# Mutations in a minibinder designed against a Thermicanus sporulation lipoprotein

The target is a YhcN/YlaJ family sporulation lipoprotein from Thermicanus.

Target sequence: MRILFLTLSLLLLLTGCNPKPDGKTEAAQKLKCDQFYIREEEVEKEAISLAKKISGVDEATAVVLKENTKRKIVVGVKVSNFNRLRMKGIRKEIYEDLEAKYKDGEIHVSTDAKVYKEIETLQKKGTPGSKEESCNQKKELKKIEKDMKG

Starting minibinder sequence: SEEEELKKLVIKAVRAALKAEGYPEDTKVKAKLAGSGKHKVFEVQITPAGGDEDDDENNEYLVAVLKKKKGKDKPLPAYQLWEISLEDYKNN

Folding the sequences together gives this model.
């Protein structure tokens, strides 16, 4: 059964696929784009709303990317100046609330201002309109995750 | 509603693709809106006739992406306003 869908998708890929990149691409930047990654915008709205309910959160943004049955939920928050000493507690509350609601979710929460901007920029791109764009957004999200780790 | 109209359009497109691939005509097709910002994205579930839809081992999945055609607007029917692509989706 999957072979028949691969045949259909292969026809589409052959018309748009270049077997050799322009020669300027680093090997680490060659991304296999073998599926569409879904932006779950309703889940993003719910995550933003949940984060904003936490005392000390001024603003929130979120990107949710689904592959297979797994959700990756990436949340950025701006914490008020009076609550800067509570940042770890705020991240933990948001994480626990999201984990309770999205049991299969891989959840990442950041209070870092630079990371907030990166998540917000990606969030504003919205649902991708092509398989290639969806794979580019996955790459952007992976970079954001690395920046969250330091 | 627009969502229901687009869902019907997606299911029709998927059934045409399945027929072209030699799937039985009684194959079950369901579509769920997953993303709706700038584009519309449907997660599509395909189940053999007689298969249990709740058993993921029986199901195949793909993604339908709808882009609004440039310069097209209502009152045109949805099939004239929207361009549909079928994309791979990994199944587990």
């Amino acid at each position: 059964m999957r072979i028949l869908f691969l045949t259909l998708s292969l026809l589409l890929l052959l018309t748009g696929c270049n077997p050799k990149p322009d020669g300027k691409t680093e090997a680490a930047q060659k991304l296999k784009c073998d599926q569409f990654y879904i932006r779950e915008e309703e889940v993003e709205k719910e995550a933003i709303s949940l984060a904003k309910k936490i005392s000390g959160v001024d603003e929130a943004t979120a990107v949710v990317l689904k592959e297979n049955t797994k959700r990756k939920i990436v949340v950025g928050v701006k914490v008020s100046n009076f609550n800067r000493l509570r940042m770890k507690g705020i991240r933990k509350e948001i994480y626990e609330d999201l984990e309770a609601k999205y049991k299969d979710g891989e959840i990442h929460v950041s209070t870092d201002a630079k990371v907030y901007k990166e998540i917000e920029t990606l969030q504003k791109k919205g649902t991708p309109g092509s398989k290639e764009e969806s794979c580019n957004q996955k790459k952007e999200l992976k970079k954001i995750e690395k920046d969250m780790k330091g | 509603s627009e969502e229901e109209e687009l869902k019907k359009l997606v299911i029709k497109a998927v059934r045409a693709a399945l027929k072209a691939e030699g799937y039985p005509e009684d194959t079950k097709v369901k579509a769920k809106l997953a993303g709706s910002g700038k584009h519309k994205v449907f997660e599509v579930q395909i189940t053999p006739a007689g298969g249990d839809e709740d058993d993921d081992e029986n199901n195949e999945y793909l993604v339908a992406v709808l882009k609004k055609k440039k310069g097209k607007d209502k009152p045109l029917p949805a099939y004239q306003l929207w361009e549909i692509s079928l994309e791979d989706y990994k199944n587990n």

All structures, and every verdict on whether binding rises, falls or holds steady, come from computation rather than measurement.

## H39L + I46V + E87Y + K90R

Computed binding goes down with H39L + I46V + E87Y + K90R. In the starting binder, loop residue His39 rests on target Thr127, Pro128 and Gly129, Glu87 in strand 4 lies against target Phe36, and Lys90 meets target Gln35. Binder Ile46 makes no lasting contact. The variant has no reliable pose, so the loss cannot be traced to one mutation. The starting design remains the incumbent, the best design so far.

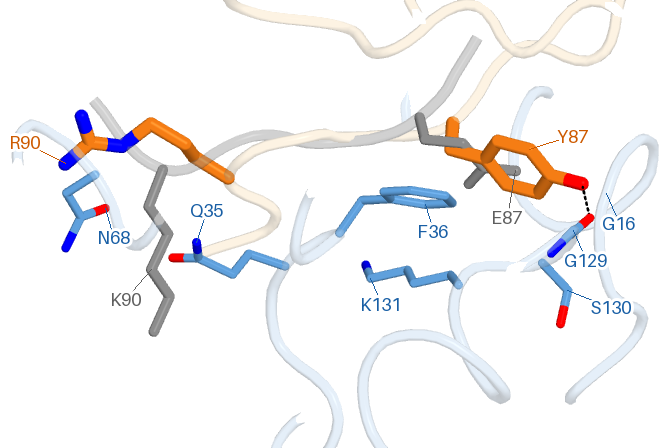
E87Y and K90R are shown with target Gln35, Phe36 and Lys131, with old side chains in gray, new ones in orange and target residues in blue. In every panel, a dashed line is a polar contact in that particular model; the text goes by what most predictions agree on, which may be fewer bonds.

## E21V + V41T + V65H + N91D

The variant E21V + V41T + V65H + N91D lowers computed binding. Binder Val41 and Val65, in strands 2 and 3, both press on target Phe36, whereas Glu21 and Asn91 only graze the target. More polar side chains may suit the aromatic ring less well than the valines do, although no dependable complex emerges to support this.

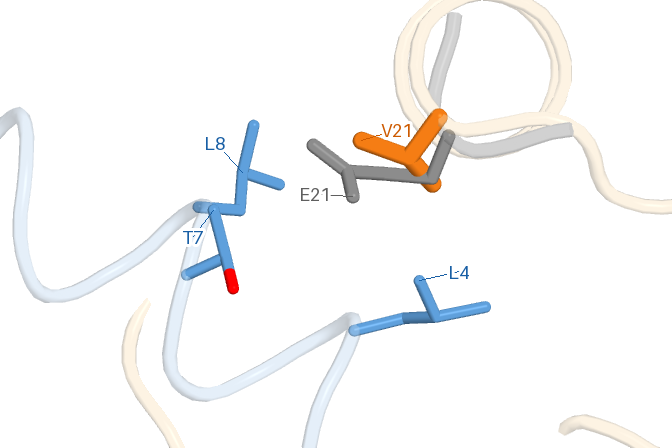
E21V is shown with target Leu4, Thr7 and Leu8.

## L18K + E21K

With L18K + E21K, computed binding again falls. Both positions lie in binder helix 1, where Leu18 has no regular target partner and Glu21 just brushes target Thr7. These sparse contacts do not explain the result, and the variant's placement is uncertain.

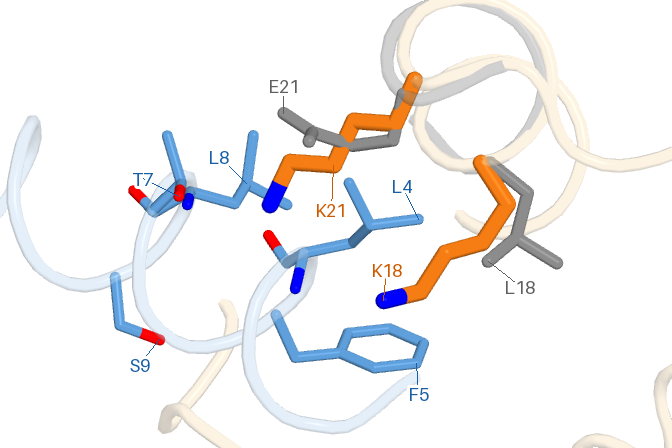
E21K and L18K are shown with target Leu4, Phe5, Thr7 and Leu8.

## H39V + E60A + Y89F

H39V + E60A + Y89F also sends computed binding down. The binder's loop residue Tyr89 lies against target Ile38 and Asn68 and hydrogen-bonds to the latter's backbone. Phenylalanine keeps the ring but lacks the hydroxyl, and valine shortens the side chain facing the target's 127–129 loop. Binder Glu60 has no stable contact to lose. With no trustworthy pose, the cause stays open.

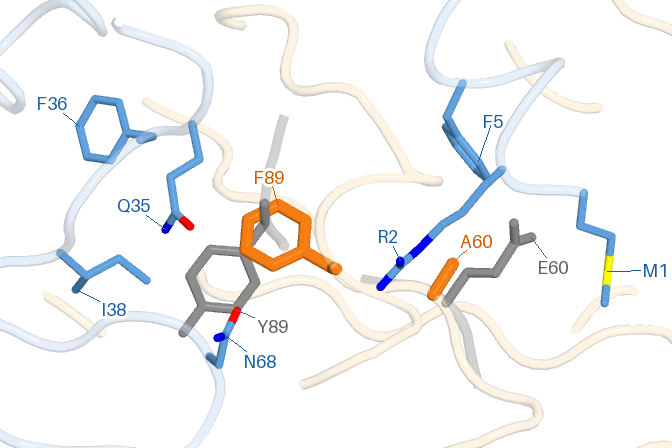
Y89F and E60A are shown with target Arg2, Phe36, Ile38 and Asn68.

## A17L + G37S + L86F + Y89T

Computed binding goes up with A17L + G37S + L86F + Y89T, and this variant becomes the incumbent. Binder Gly37 only skimmed target Glu41, but Ser37 hydrogen-bonds to both Glu41 and Thr127 of the target, through side-chain and backbone groups. A small hydroxyl-bearing residue plausibly suits this polar spot. Binder Thr89 gives up the tyrosine's close contacts, Phe86 is marginal to the interface, and Leu17 stays out of it.

The pose also shifts. Binder Lys38 now meets target Gly126 and forms a salt bridge with Glu133, while binder Glu43 comes near the like-charged target Glu40. Ser37 offers the most direct explanation for the gain, but it is not tested alone.

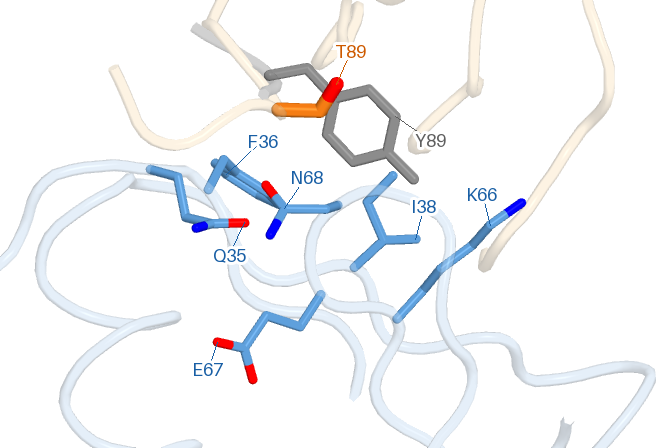
Y89T is shown with target Gln35, Phe36, Ile38 and Asn68.

## L18D + E21M + V63L

A large drop in computed binding follows L18D + E21M + V63L. Binder Val63, in strand 3, sits against target Phe36 and Ile38, and Glu21 now touches target Leu4. Leucine may be too long for position 63, while a charge in place of Leu18 could unsettle the binder's own helix. Both ideas are conjecture, as the variant cannot be placed reliably.

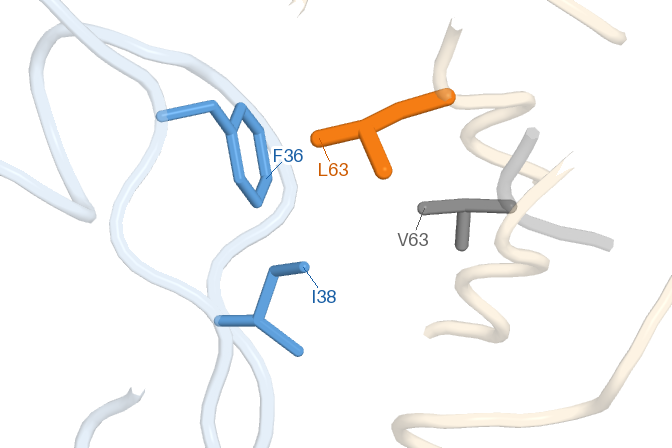
V63L is shown with target Phe36 and Ile38.

## H39Y + I46L + E87Y + T89Y

Computed binding decreases for H39Y + I46L + E87Y + T89Y. Binder His39 contacts target Pro128 and Gly129, Glu87 contacts target Phe36, Thr89 makes only glancing contacts, and Ile46 has no steady partner. Three tyrosines add considerable bulk to the binding face, but no credible pose shows whether crowding is responsible.

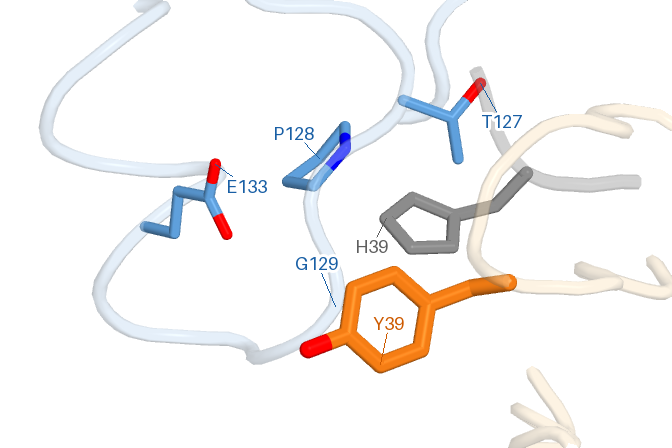
H39Y is shown with target Thr127, Pro128, Gly129 and Glu133.

## A34M + G35H + S37V + V41F

A34M + G35H + S37V + V41F brings computed binding down sharply and leaves the pose unresolved. In the incumbent, Ala34 in strand 1 pairs its backbone with that of target Glu41, and neighbouring Gly35 lies just within reach of the target. The variant enlarges both, removes the Ser37 hydroxyl, and puts a ring where Val41 meets target Phe36 and Thr127. This closely fitted region probably has little room to spare.

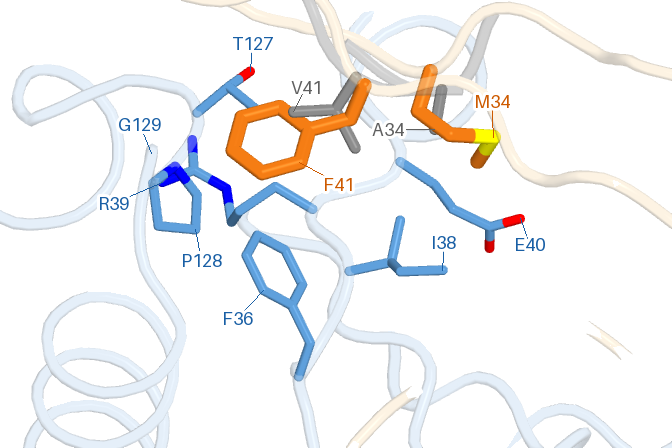
A34M and V41F are shown with target Phe36, Ile38, Arg39, Glu40 and Thr127.

## E43D + Y61W + V63A

Under E43D + Y61W + V63A, computed binding falls steeply. Binder Glu43, in strand 2, touches target Ile38 and forms a salt bridge with Lys66, which the shorter aspartate might struggle to reach. Tryptophan enlarges the ring lying on target Thr69, and alanine trims the side chain beside target Phe36 and Ile38. The complex is too uncertain to separate these effects.

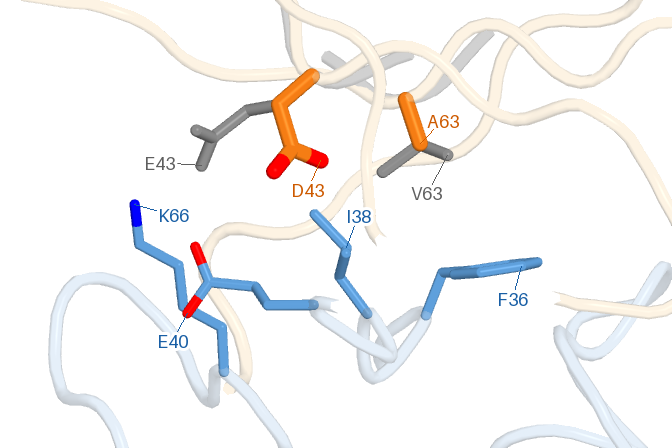
E43D and V63A are shown with target Phe36, Ile38, Glu40 and Lys66.

## E21Q + E60I + E87D

Computed binding is far lower with E21Q + E60I + E87D. The three binder glutamates lie against target Leu4, Arg2 and Phe36, respectively. Isoleucine removes a negative charge beside the arginine, and aspartate offers the phenylalanine less surface. Either could matter, though the variant yields no convincing pose.

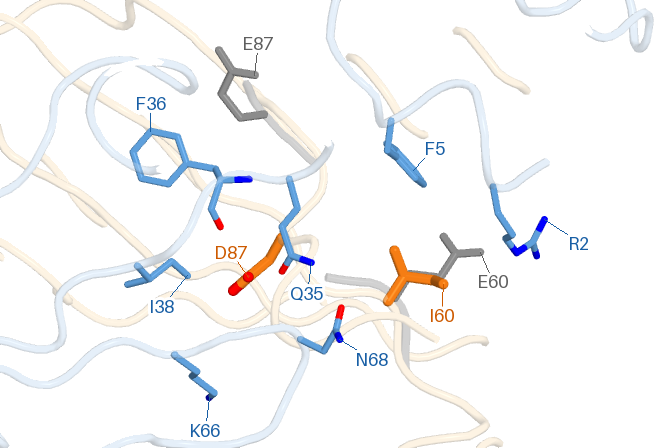
E60I and E87D are shown with target Arg2, Phe36 and Ile38.

## A20E + V63A + E87Y

A20E + V63A + E87Y raises computed binding by a large margin and takes over as the incumbent. Where binder Glu87 rested only on target Phe36, Tyr87 reaches Asp22, Phe36 and Lys131. Its broad ring is well suited to lying against another aromatic group and the aliphatic part of a lysine. Binder Ala63 retains the contacts with target Phe36 and Ile38, and Glu20 in helix 1 picks up target Leu13.

In the shifted pose, binder Thr89 settles against target Phe36 and pairs its backbone with that of Asn68, while binder Glu60 hydrogen-bonds to the backbone of target Ile3. Both E87Y and V63A appear separately in earlier variants that lose ground, so context evidently matters. The smaller residue at 63 may make room for the tyrosine, but no variant isolates that pair.

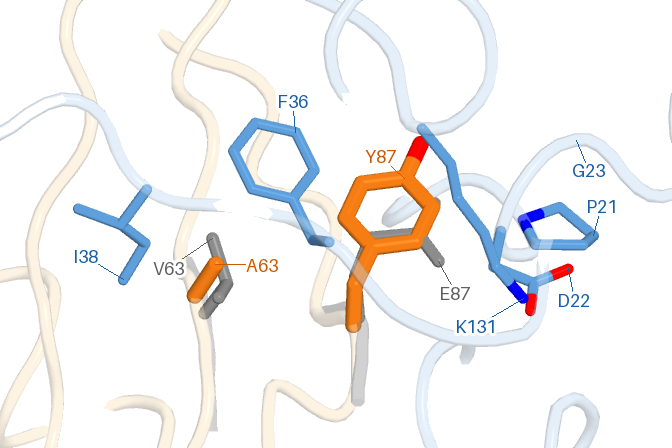
E87Y and V63A are shown with target Asp22, Phe36, Ile38 and Lys131.

## G35A + E57L + N91S

Computed binding goes down markedly with G35A + E57L + N91S. Binder Ala35 presses on target Glu41 and Thr127, which glycine scarcely reached. Near the binder's C terminus, Ser91 still bonds to target Asn68 but loses the asparagine's hydrogen bonds to target Asp34 and Gln35. Position 57 stays clear of the target.

The binder moves, parting Val41 from target Phe36, Ser37 from the backbone of target Thr127, and Tyr23 from its packing with target Ile3. Even one added methyl at position 35 may push the surfaces apart, although the shorter residue at 91 could also account for the loss.

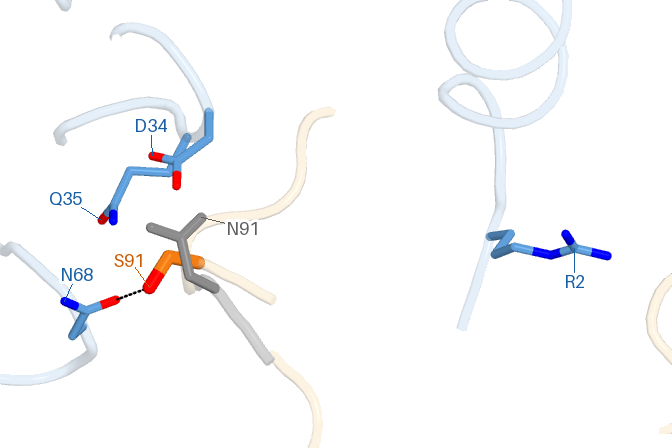
N91S is shown with target Asp34, Gln35 and Asn68.

## A16V + D56N + F86Y + Y87H

The combination A16V + D56N + F86Y + Y87H reduces computed binding. Binder Val16 loses the alanine's contact with target Leu14, and Asn56 still touches target Thr69 but no longer hydrogen-bonds to it. As the pose changes, binder Tyr86 replaces residue 88 as the backbone partner of target Phe36. Binder His87 leaves the tyrosine's site for target Ile38, Lys66 and Glu67, bonding to the backbones of Phe36 and Asn68. Strand 4 thus appears to slip in register, and the new contacts seem not to repay those lost.

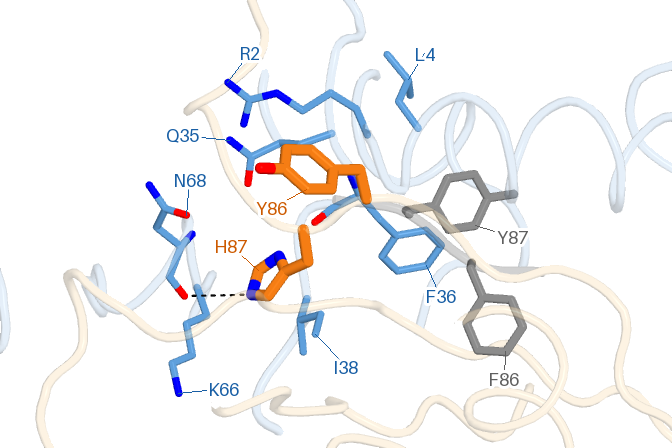
Y87H and F86Y are shown with target Gln35, Phe36, Ile38, Lys66 and Asn68.

## A13P + Y23H + V41I

For A13P + Y23H + V41I, computed binding drops substantially. Binder Ile41 keeps the valine's contacts and adds target Ile38, but Pro13 loses touch with target Leu14 and His23 with target Ile3. The pose shifts, giving the binder's loop new backbone hydrogen bonds to target Thr127 while separating Tyr87 from target Lys131 and breaking the bond from Asp56 to target Thr69. Proline, which cannot donate a backbone hydrogen bond, may distort helix 1, and the larger residue at 41 may also displace the binder.

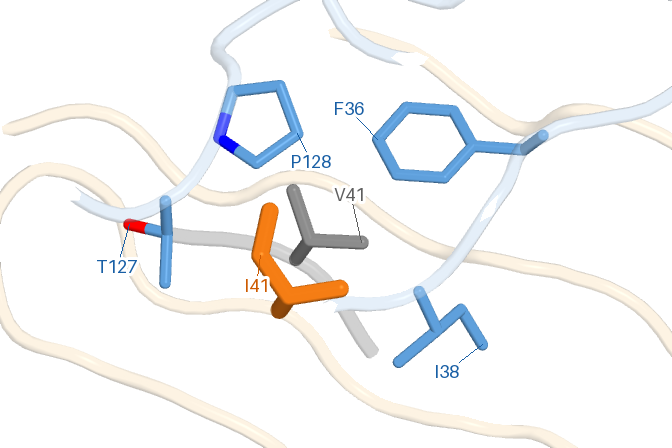
V41I is shown with target Phe36, Ile38, Thr127 and Pro128.

## Y23H + D88H

Y23H + D88H moves computed binding up, making it the new incumbent. Binder His88 preserves the strand 4 backbone pairing with target Phe36 and adds a contact with target Leu12. A largely neutral ring is probably a better neighbour for leucine than a carboxylate is.

Binder His23 again lacks the tyrosine's contacts with target Ile3, and Glu60 loses its bond to that residue as the pose adjusts. Ile3 therefore looks dispensable here, and Y23H alone is unlikely to explain the preceding variant's decline.

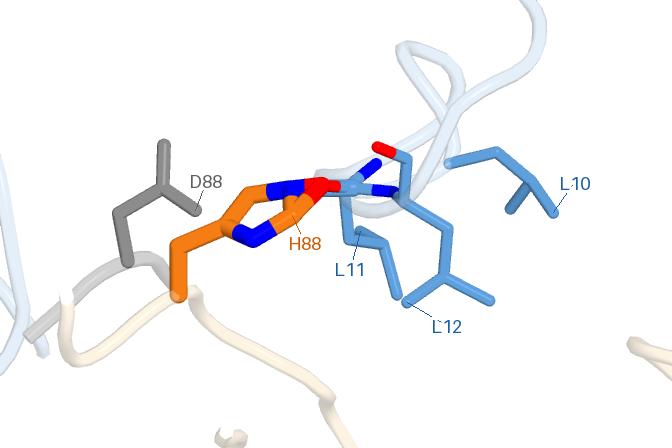
D88H is shown with target Leu10, Leu11 and Leu12.

## A63Q + Y87V

Computed binding goes far down with A63Q + Y87V, and no reliable pose remains. Both binder positions border target Phe36. Glutamine brings a longer, polar side chain into the hydrophobic site occupied by Ala63, while valine removes the ring that spans target Phe36 and Lys131. The result supports the importance of this patch without showing which mutation costs more.

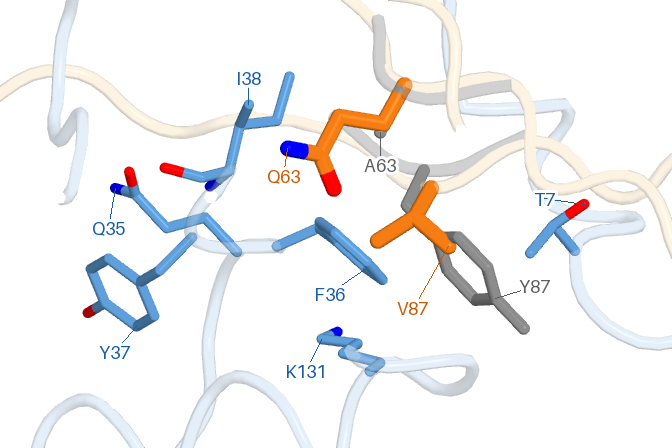
Y87V and A63Q are shown with target Phe36, Ile38 and Lys131.

## E21A + H39N + F86L

E21A + H39N + F86L leaves computed binding essentially unchanged, and the incumbent stands. Binder Asn39 keeps the histidine's contacts along the target's 127–129 loop and adds a hydrogen bond to the Thr127 backbone. Binder Ala21 gives up target Leu10, while Leu86 gains a backbone hydrogen bond to target Thr15. These positions may be tolerant, or the gains and losses may cancel.

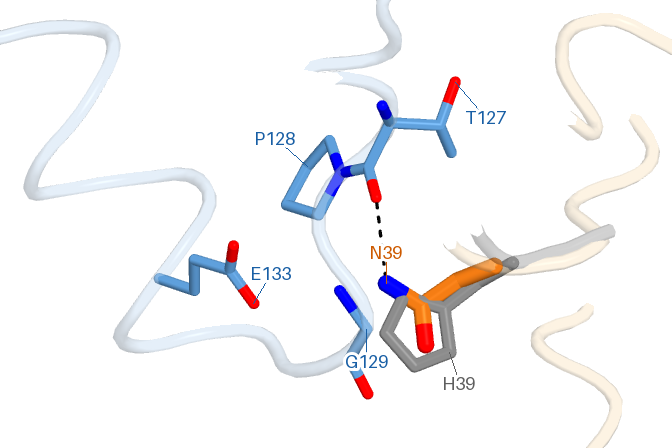
H39N is shown with target Thr127, Pro128, Gly129 and Glu133.

## The resulting design and the target's preferences

The best design is the Y23H + D88H variant, which carries A17L + A20E + Y23H + G37S + V63A + L86F + E87Y + D88H + Y89T relative to the start. Its computed binding is far higher than the starting design's, and its interface is predicted with confidence.

Final minibinder sequence: SEEEELKKLVIKAVRALLKEEGHPEDTKVKAKLAGSSKHKVFEVQITPAGGDEDDDENNEYLAAVLKKKKGKDKPLPAYQLWEISFYHTKNN

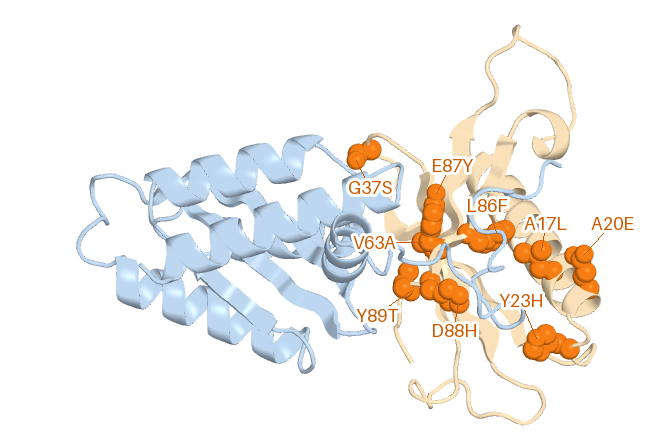
The whole final complex is shown with the target in pale blue, the binder in pale orange and side chains that differ from the start as orange spheres.

The predictions favor a binder that surrounds target Phe36 and Ile38 with compact nonpolar residues, namely Val41, Ala63 and Val65, together with an aromatic Tyr87 that extends to target Lys131. Binder His88 and Thr89 hold this region through backbone bonds to target Phe36 and Asn68. At the polar rim, the best design uses Asn91 to bond with target Asp34 and Asn68, and Glu43 to pair with target Lys66, while Asp56 and Tyr61 rest on target Thr69.

Around target Glu41 and the 127–129 loop, the predictions favor small residues at binder positions 34 and 35, a hydrogen-bonding serine at 37, and histidine or asparagine at 39. They disfavor variants that add bulk at 34, 35, 41 or 63, replace Tyr87, shorten Glu43 or Asn91, or put proline or a charge in place of Ala13 or Leu18, respectively. Because every variant combines mutations, each of these preferences is an inference rather than an isolated effect.